# Minibinder design against protein-arginine kinase

The target is protein-arginine kinase from Bacillota.

Target sequence: MSFRTIINRDGSQWMKGAGPEQDVVIGSRIRLARNIRGIPFPGAASHEDRAKVLEMVKGATALAKNLGQIEFVRLEEVSPLDRRLLVERHLISPQLAAQEKDRAVILRDDEAVSIMVNEEDHIRIQVLFPGMQLMDAWEMCSRLDDLYSEQLDFAFSPDLGYLTACPTNLGTGLRASVMLHLPGMTITDQIRRMLTAMGSFGLVVRGLYGEGTEVVGNIYQLSNQVTLGPSEEEIISHLENITRQIIAQEREAREALRQRGDIEDRLYRSYGILAHARSISSHEAMELLSDVRLGIDMGLFKGLAPTILQELLVLIRPAHLQKMVGRKMDAGERDRQRAALIRERIRTLHD

Starting binder sequence: MSEEEKERKERIEKYRKIVEEFLERIKELKKELSSKVSKQEIYAAEWKILKEFEKKNGINILPNNDEFWAVLFEMIMDEEKFDKYFGKR

Modelled complex:
Amino acid sequence: MSFRTIINRDGSQWMKGAGPEQDVVIGSRIRLARNIRGIPFPGAASHEDRAKVLEMVKGATALAKNLGQIEFVRLEEVSPLDRRLLVERHLISPQLAAQEKDRAVILRDDEAVSIMVNEEDHIRIQVLFPGMQLMDAWEMCSRLDDLYSEQLDFAFSPDLGYLTACPTNLGTGLRASVMLHLPGMTITDQIRRMLTAMGSFGLVVRGLYGEGTEVVGNIYQLSNQVTLGPSEEEIISHLENITRQIIAQEREAREALRQRGDIEDRLYRSYGILAHARSISSHEAMELLSDVRLGIDMGLFKGLAPTILQELLVLIRPAHLQKMVGRKMDAGERDRQRAALIRERIRTLHD
Amino acid sequence: MSEEEKERKERIEKYRKIVEEFLERIKELKKELSSKVSKQEIYAAEWKILKEFEKKNGINILPNNDEFWAVLFEMIMDEEKFDKYFGKR
Repeated sequence: MSFRTIINRDGSQWMKGAGPEQDVVIGSRIRLARNIRGIPFPGAASHEDRAKVLEMVKGATALAKNLGQIEFVRLEEVSPLDRRLLVERHLISPQLAAQEKDRAVILRDDEAVSIMVNEEDHIRIQVLFPGMQLMDAWEMCSRLDDLYSEQLDFAFSPDLGYLTACPTNLGTGLRASVMLHLPGMTITDQIRRMLTAMGSFGLVVRGLYGEGTEVVGNIYQLSNQVTLGPSEEEIISHLENITRQIIAQEREAREALRQRGDIEDRLYRSYGILAHARSISSHEAMELLSDVRLGIDMGLFKGLAPTILQELLVLIRPAHLQKMVGRKMDAGERDRQRAALIRERIRTLHD
Repeated sequence: MSEEEKERKERIEKYRKIVEEFLERIKELKKELSSKVSKQEIYAAEWKILKEFEKKNGINILPNNDEFWAVLFEMIMDEEKFDKYFGKR
């Protein structure tokens, strides 16, 4: 499978998958930040230093092919539209997409592995799995880390662990996160207390698709902030324990909504808007899709695939819409195309 | 009240006491810390308190302890208890 085949696929391969606890957990992510000893961090590096990192990592990548089909891709060889597609699929950062010179991404053909080269750190190894699979993602990320460490001399200090550009990553260099769909807790007004409490336990919660603390579509990202002191497995275990409790609370909130009896009309109205709208913004679409997914998970919409939210979260994005249509579009044209796509994808066989 | 319900209630109350003491200790730590202490240092201190409570109470909180975390979340989701332990403004 080539990079050309990956970029021309319909949407995100990793987000389309089913996984454990998928009624609440959309996905799991493990990221490791690493730097090469003796070379300045990318922000302070010369062109020559960044080019040296690219060649060293490209060479090491050739030895990692036993973990599936992976391909090293220089970002300056990727069109601006296709770089934005990668951002929309969570495969590279917006910063990497915007600063393509002396940058690369290494992609596996299933999109579960994405390694950024010369982002904030020389190497950021990322594994993305659907549903609640943090420990499995860690095992894969750790194997990749081991492979690169055999070929590259990672910067490491006994006192600080792995050295990273940002102090918040010192120690393990680990960022573990889960992507959560929490409409029940949001509708029952339980989210604010949860967000505040998480800060006291070395975790951060933020909206995945909004600006700053804005939440769109009731989709939250819960991540560790603690990287120095505890082991990688302790960090991941802590996040898993908290996530299991959040799952339980969300399911309880959904049951309370079912017993109140007023939620059914709301969810069917949201379906009705999505099934008939001729124009819809990304923000409104995500809010209504959240309601429809809640209805699916509560057993109200039996003819719809459970993964409809994951599929459409990516496909309704500006770069994906423009790639699908094959031309640039202004906001009004995108809103019309988004509405048409949604109508097509939520159509079911009802007999 | 059945014997099983009585045993469960006693176990929950035991963990409630442990969790409450833990949360009081975290709150005291935050009062004592200077604004010059980094977020990483605060989180490392909180982690250390967690490990101390494992030893003190003869329990394992990691890799998992469903009852500890369930009781902790009960307090997070209760508005009055939340204000007591987290609600500084």

All structures and binding effects described here are computed predictions, not experimental measurements.

## Round 1: p.Asn64Met and p.Met77Leu

Together, p.Asn64Met and p.Met77Leu are predicted to weaken binding, and neither is kept. Binder loop position 64 only grazes target Asn241 and Arg244 with either side chain. On binder helix 3, Leu77 retains methionine's packing against target Gln190 and Gln249 and its backbone hydrogen bond to Arg193. These unchanged contacts do not explain the loss.

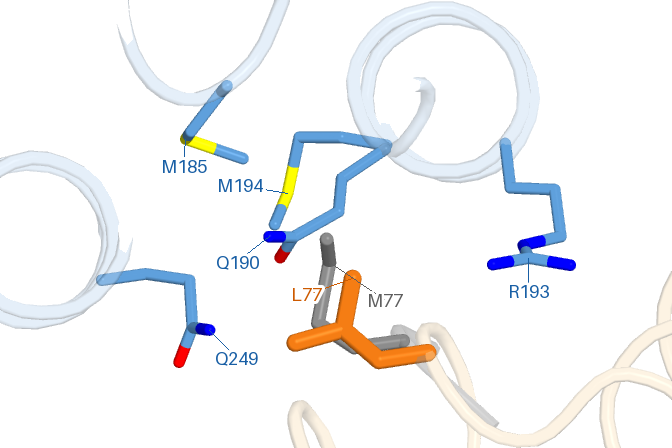
The p.Met77Leu site, with the old side chain gray, the new one orange, and target residues including Gln190, Arg193 and Gln249 blue. These views use one predicted model apiece and draw its polar contacts as dashes; the text follows the consensus of the predictions, so the two can differ.

## Round 2: p.Ala70Leu and p.Phe73Tyr

The pair p.Ala70Leu and p.Phe73Tyr is predicted to be severely damaging and is discarded. On binder helix 3, Ala70 just reaches target Gln245, while Phe73 nestles among target Met198, Ile242, Gln245 and Ile246. The variant cannot be placed reliably on the target. A tyrosine hydroxyl may be costly to bury in this largely nonpolar patch.

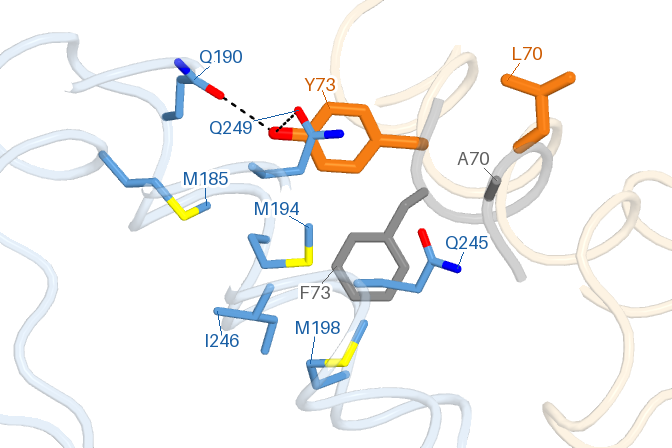
Mutations p.Phe73Tyr and p.Ala70Leu, with target residues including Met198, Gln245 and Ile246.

## Round 3: p.Leu62Ile and p.Ala70Phe

Combining p.Leu62Ile with p.Ala70Phe is predicted to be tolerated, without benefit, so the working design stays. In the binder loop, Leu62 lies against target Glu234, Ser237 and His238, whereas Ile62 keeps only His238. Binder Phe70 still only skims target Gln245, and binder Ile76 gains contact with target Arg193. Position 70 apparently accepts bulk, pointing to p.Phe73Tyr as the likelier problem in round 2.

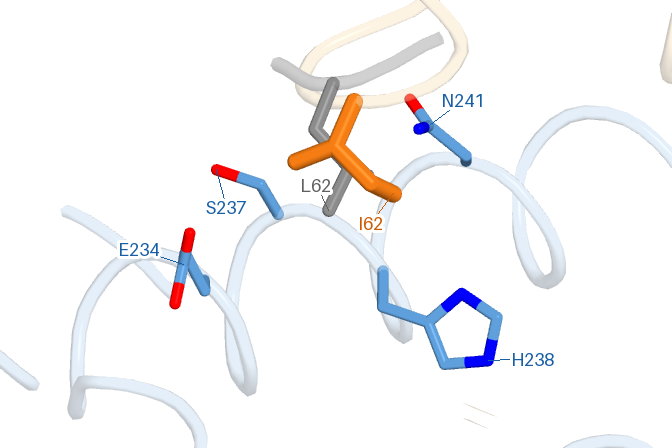
Mutation p.Leu62Ile beside target Glu234, Ser237, His238 and Asn241.

## Round 4: p.Glu46Asn and p.Asn64Asp

For p.Glu46Asn with p.Asn64Asp, the predicted effect is negative, and both are dropped. On binder helix 2, Asn46 replaces glutamate's glancing contacts with a hydrogen bond to the backbone of target Ser200, while binder Asp64 remains peripheral. Binder Trp69 gains target Phe201, but binder Lys30 and Phe86 lose target Ser200, and Phe86 also loses Phe201. The new bond may not repay this disruption.

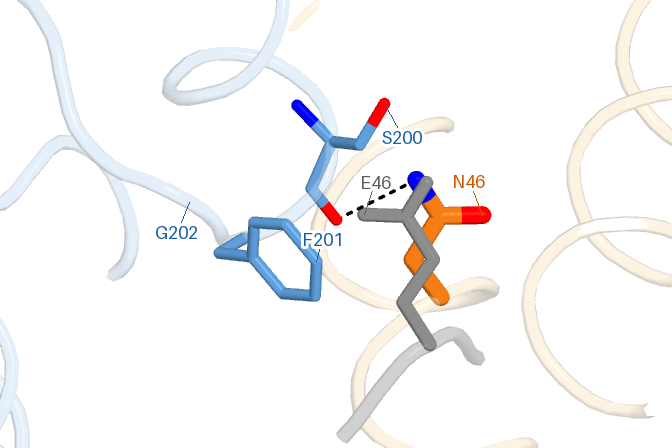
Mutation p.Glu46Asn with target Ser200, Phe201 and Gly202.

## Round 5: p.Asp66Gln and p.Phe82Glu

Introducing p.Asp66Gln and p.Phe82Glu is predicted to destabilize the complex, so neither goes forward. Binder Asp66 scarcely meets target Gln245, but Phe82, on binder helix 4, rests against target Arg193 and Thr196. The variant has no dependable modelled position. Although glutamate could pair with arginine in principle, it may be a poor substitute for the ring's broad packing surface.

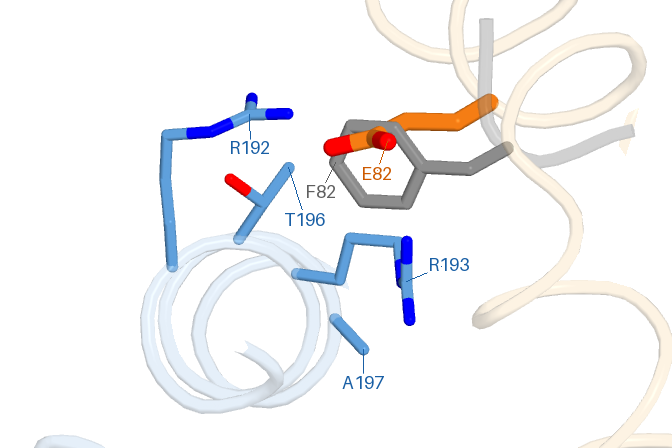
Mutation p.Phe82Glu near target Arg192, Arg193, Thr196 and Ala197.

## Round 6: p.Pro63Ala and p.Phe73His

With p.Pro63Ala and p.Phe73His, binding is predicted to weaken greatly, and the pair is rejected. Binder Pro63 makes backbone hydrogen bonds to target Ser237 and Asn241, but the variant's contacts are too uncertain to compare. Alanine may loosen the loop, and histidine is smaller and more polar than the phenylalanine it replaces in the nonpolar patch. Either could contribute.

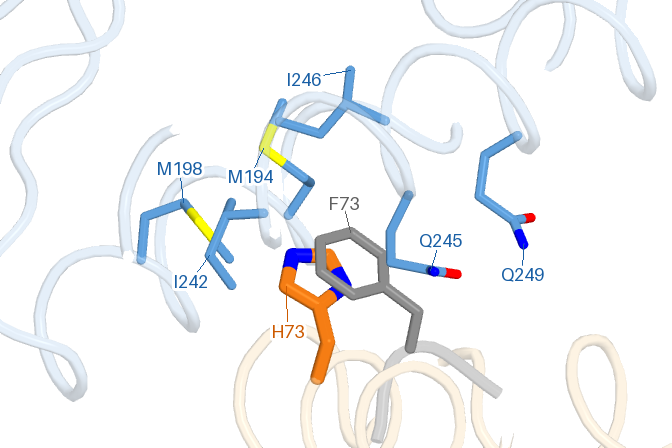
Mutation p.Phe73His laid onto the earlier design's pose, with target residues including Met198, Ile242 and Ile246.

## Round 7: p.Lys30Leu and p.Leu72Met

The predicted effect of p.Lys30Leu with p.Leu72Met is neutral, leaving the working design unchanged. On binder helix 1, Leu30 cannot make lysine's hydrogen bond to target Ser200, while Met72 on helix 3 preserves packing against target Phe201. Gains elsewhere, including a salt bridge from binder Asp66 to target Arg244, may offset this lost bond and reduced aromatic packing around Phe201.

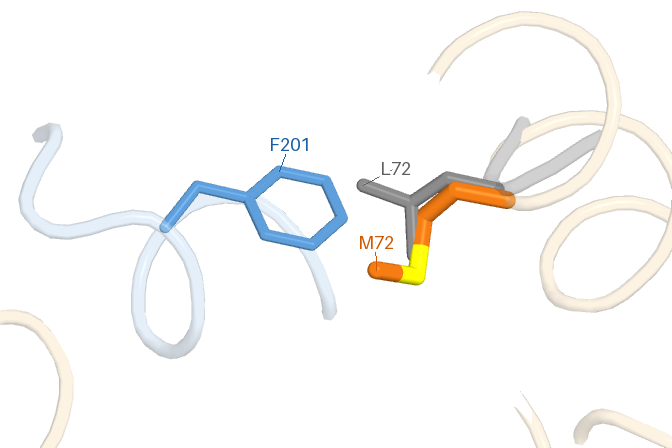
Mutation p.Leu72Met next to target Phe201.

## Round 8: p.Pro63Gln and p.Trp69Ser

Mutations p.Pro63Gln and p.Trp69Ser are predicted to be damaging together and are set aside. On binder helix 3, Trp69 spans target His238, Asn241, Ile242 and Gln245. No trustworthy arrangement emerges for the variant. Serine is probably too small to cover that surface, though losing the loop's proline could also matter.

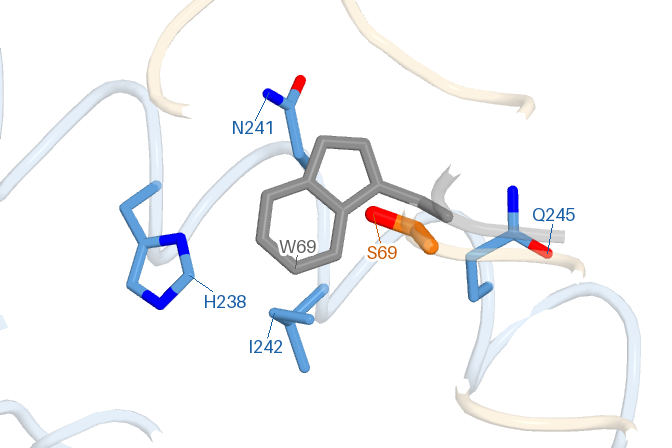
Mutation p.Trp69Ser with target His238, Asn241, Ile242 and Gln245.

## Round 9: p.Ile26Leu and p.Ala44Gln

Pairing p.Ile26Leu with p.Ala44Gln is predicted to strengthen binding, and both enter the working design. On binder helix 2, Ala44 hardly reaches target Leu228. The longer Gln44 packs against that loop residue and hydrogen bonds to its backbone, a plausible source of the gain. On binder helix 1, Leu26 begins to brush target Ser200 and Phe201, while binder Phe22 slips off Phe201. Neither mutation is tested alone.

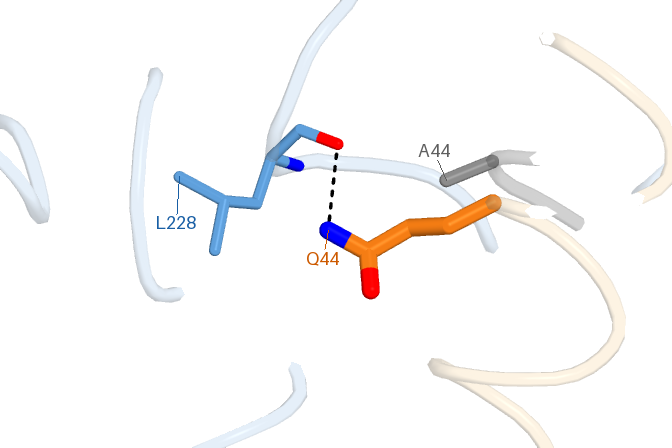
Mutation p.Ala44Gln beside target Leu228.

## Round 10: p.Gln44Tyr and p.Phe73Leu

Adding p.Gln44Tyr and p.Phe73Leu is predicted to destabilize the complex severely, so the working design stands. The variant's placement is unresolved. Tyrosine removes the amide that bonds to target Leu228, and leucine, though nonpolar, may underfill the patch around target Met198 and Ile242. Shape could therefore matter alongside hydrophobicity at binder position 73.

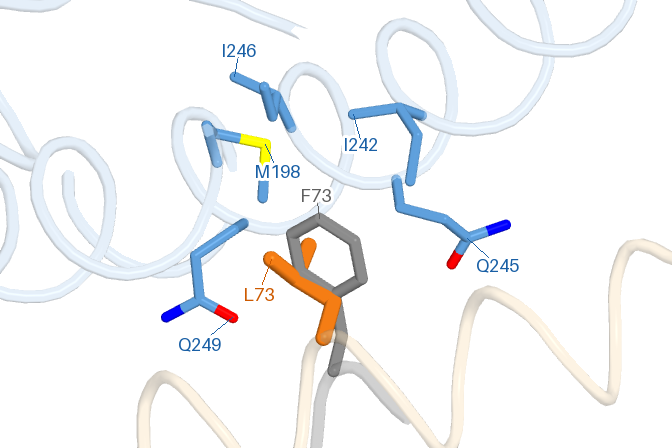
Mutation p.Phe73Leu among target Met198, Ile242, Gln245, Ile246 and Gln249.

## Round 11: p.Leu62Phe and p.Leu72Val

The combination of p.Leu62Phe and p.Leu72Val is predicted to be advantageous and is carried forward. Binder Phe62 meets target Glu234, Ser237 and His238 more lightly than leucine does, and binder Val72 keeps target Phe201, so the mutated sites show no obvious gain. Elsewhere, binder Leu23 and Leu26 now pack against Phe201, and binder Asp66 forms a backbone hydrogen bond to target Gln245. The smaller valine may let its neighbours settle closer.

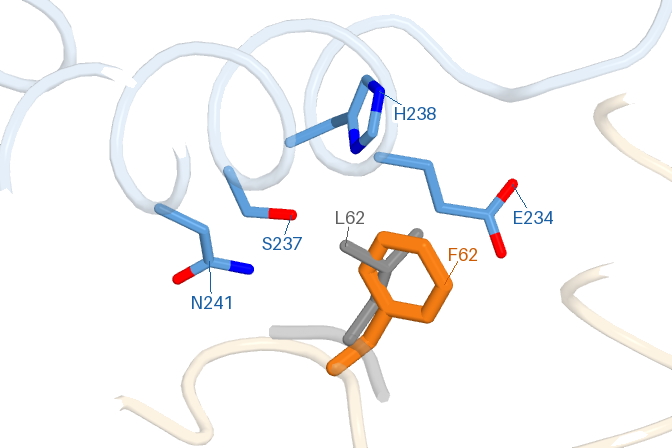
Mutation p.Leu62Phe with target Glu234, Ser237, His238 and Asn241.

## Round 12: p.Phe22Val and p.Leu50Gln

Binding is predicted to weaken with p.Phe22Val and p.Leu50Gln, and neither is retained. Binder Phe22, whose contact varies between models, here reaches target Phe201, while Val22 does not. Binder Gln50 makes only faint contacts. Although binder Phe62 gains a backbone hydrogen bond to target Asn241, binder Leu26 and Lys30 lose packing against target Phe201 and Ser200, respectively. Thinner nonpolar cover there may explain the decline.

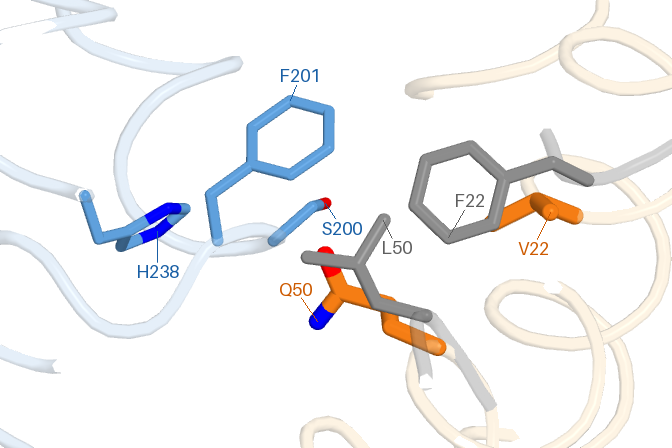
Mutations p.Leu50Gln and p.Phe22Val near target Ser200, Phe201 and His238.

## Round 13: p.Glu46Gln and p.Phe86Trp

For p.Glu46Gln with p.Phe86Trp, the predicted effect is strongly negative, and both are discarded. Binder Gln46 lies against target Ser200 as glutamate does. On binder helix 4, Trp86 keeps target Ala197 and Phe201 and now hydrogen bonds to Ser200. However, binder Lys30 loses Ser200 and binder Leu26 loses Phe201. The larger ring may crowd this site, or the lost charge may matter, but with packing gained elsewhere, the size of the drop is unexplained.

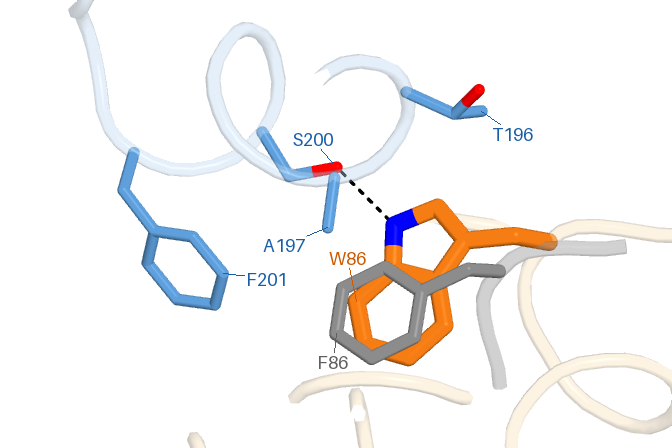
Mutation p.Phe86Trp beside target Thr196, Ala197, Ser200 and Phe201.

## Round 14: p.Gln40Thr and p.Met77Tyr

Together, p.Gln40Thr and p.Met77Tyr are predicted to be highly damaging and are not adopted. On binder helix 2, Gln40 hydrogen bonds to target Thr168 and Thr227, whereas Thr40 merely skims target Pro167 and Thr168. Binder Tyr77 packs against target Gln190, Met194 and Gln249 but loses the backbone hydrogen bond to Arg193. Threonine seems too short to bridge the target loops, and tyrosine may fit less readily than flexible methionine.

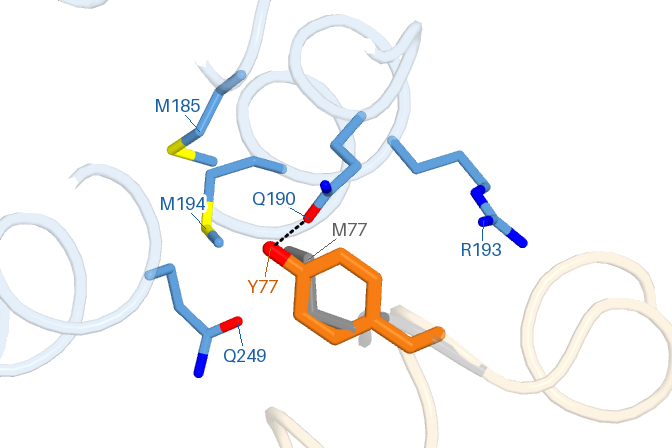
Mutation p.Met77Tyr with target Met185, Gln190, Arg193, Met194 and Gln249.

## Round 15: p.Lys30Gln and p.Asn64Lys

Introducing p.Lys30Gln and p.Asn64Lys is predicted to stabilize the complex, and both join the working design. Binder Gln30 keeps the hydrogen bond to target Ser200, with less packing. Binder Lys64 lies against target Arg244, which asparagine only grazes. This brings two positive charges close, but packing along the lysine chain may compensate, perhaps helped by the binder's nearby Asp66.

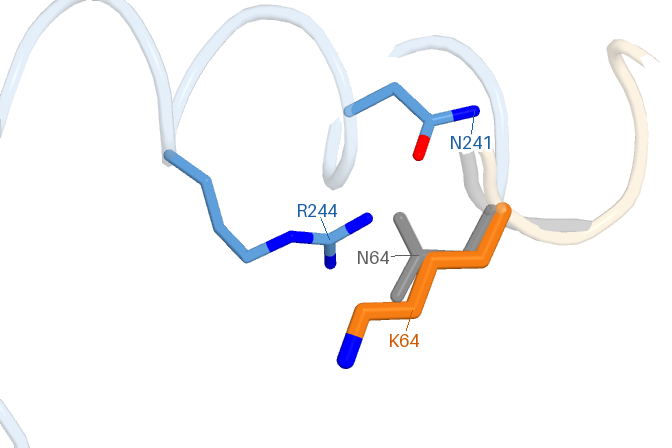
Mutation p.Asn64Lys near target Asn241 and Arg244.

## Round 16: p.Gln30Glu and p.Glu79Asp

The pair p.Gln30Glu and p.Glu79Asp is predicted to be tolerated but no better, and is not kept. Binder Glu30 loses the hydrogen bond to target Ser200. On binder helix 4, Asp79 forms a salt bridge with target Arg193, where glutamate has no lasting contact. Binder Met77 also loses target Met185 and Met194, while binder Phe22 regains target Phe201. The gains and losses appear to cancel.

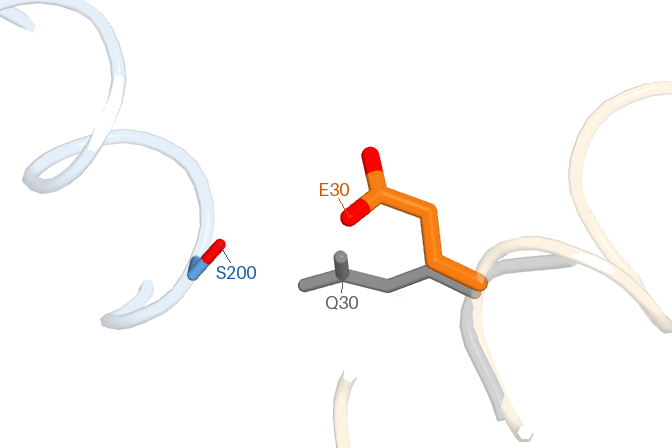
Mutation p.Gln30Glu beside target Ser200.

## The final design and what the predictions favor

The best design comes from round 15 and is predicted to bind far better than the start. It carries p.Ile26Leu, p.Lys30Gln, p.Ala44Gln, p.Leu62Phe, p.Asn64Lys and p.Leu72Val.

Final binder sequence: MSEEEKERKERIEKYRKIVEEFLERLKELQKELSSKVSKQEIYQAEWKILKEFEKKNGINIFPKNDEFWAVVFEMIMDEEKFDKYFGKR

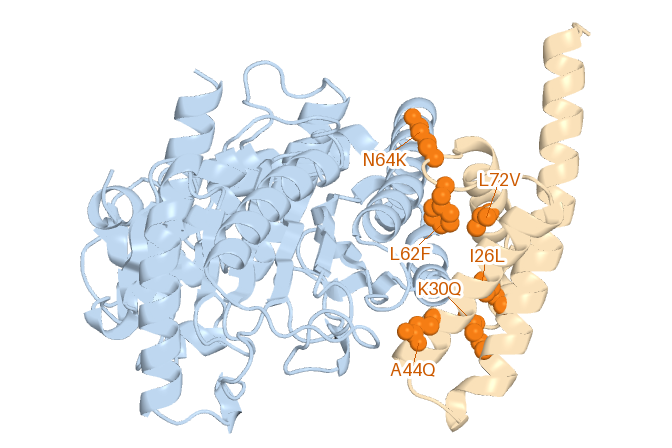
The final complex, with the target pale blue, the binder pale orange, and side chains that differ from the start as orange spheres.

Because mutations come in pairs, preferences at single positions are inferences. The predictions favor a nonpolar core on binder helix 3: aromatic Trp69 and Phe73 against the target surface around Ile242, and flexible Met77 near target Met194. They also favor enclosing target Phe201 with binder Leu23, Leu26, Val72 and Phe86, and keeping binder Phe82 against target Arg193.

Around this core, long amides suit binder positions 40 and 44, reaching target Thr227 and Leu228. Binder Tyr43 and Trp47 add aromatic packing, and binder Lys51 pairs with target Glu234, though these three are untested. The favored binder loop holds Phe62, Pro63 and Lys64. Binder positions 30, 62 and 72 accept some variety.

The predictions argue against replacing binder Phe73, even conservatively, putting polar side chains in place of Trp69 or Phe82, shortening Gln40, enlarging Phe86, or exchanging Glu46, Pro63 or Met77. They also disfavor new hydrogen bonds to target Ser200 that come at the expense of the surrounding contacts.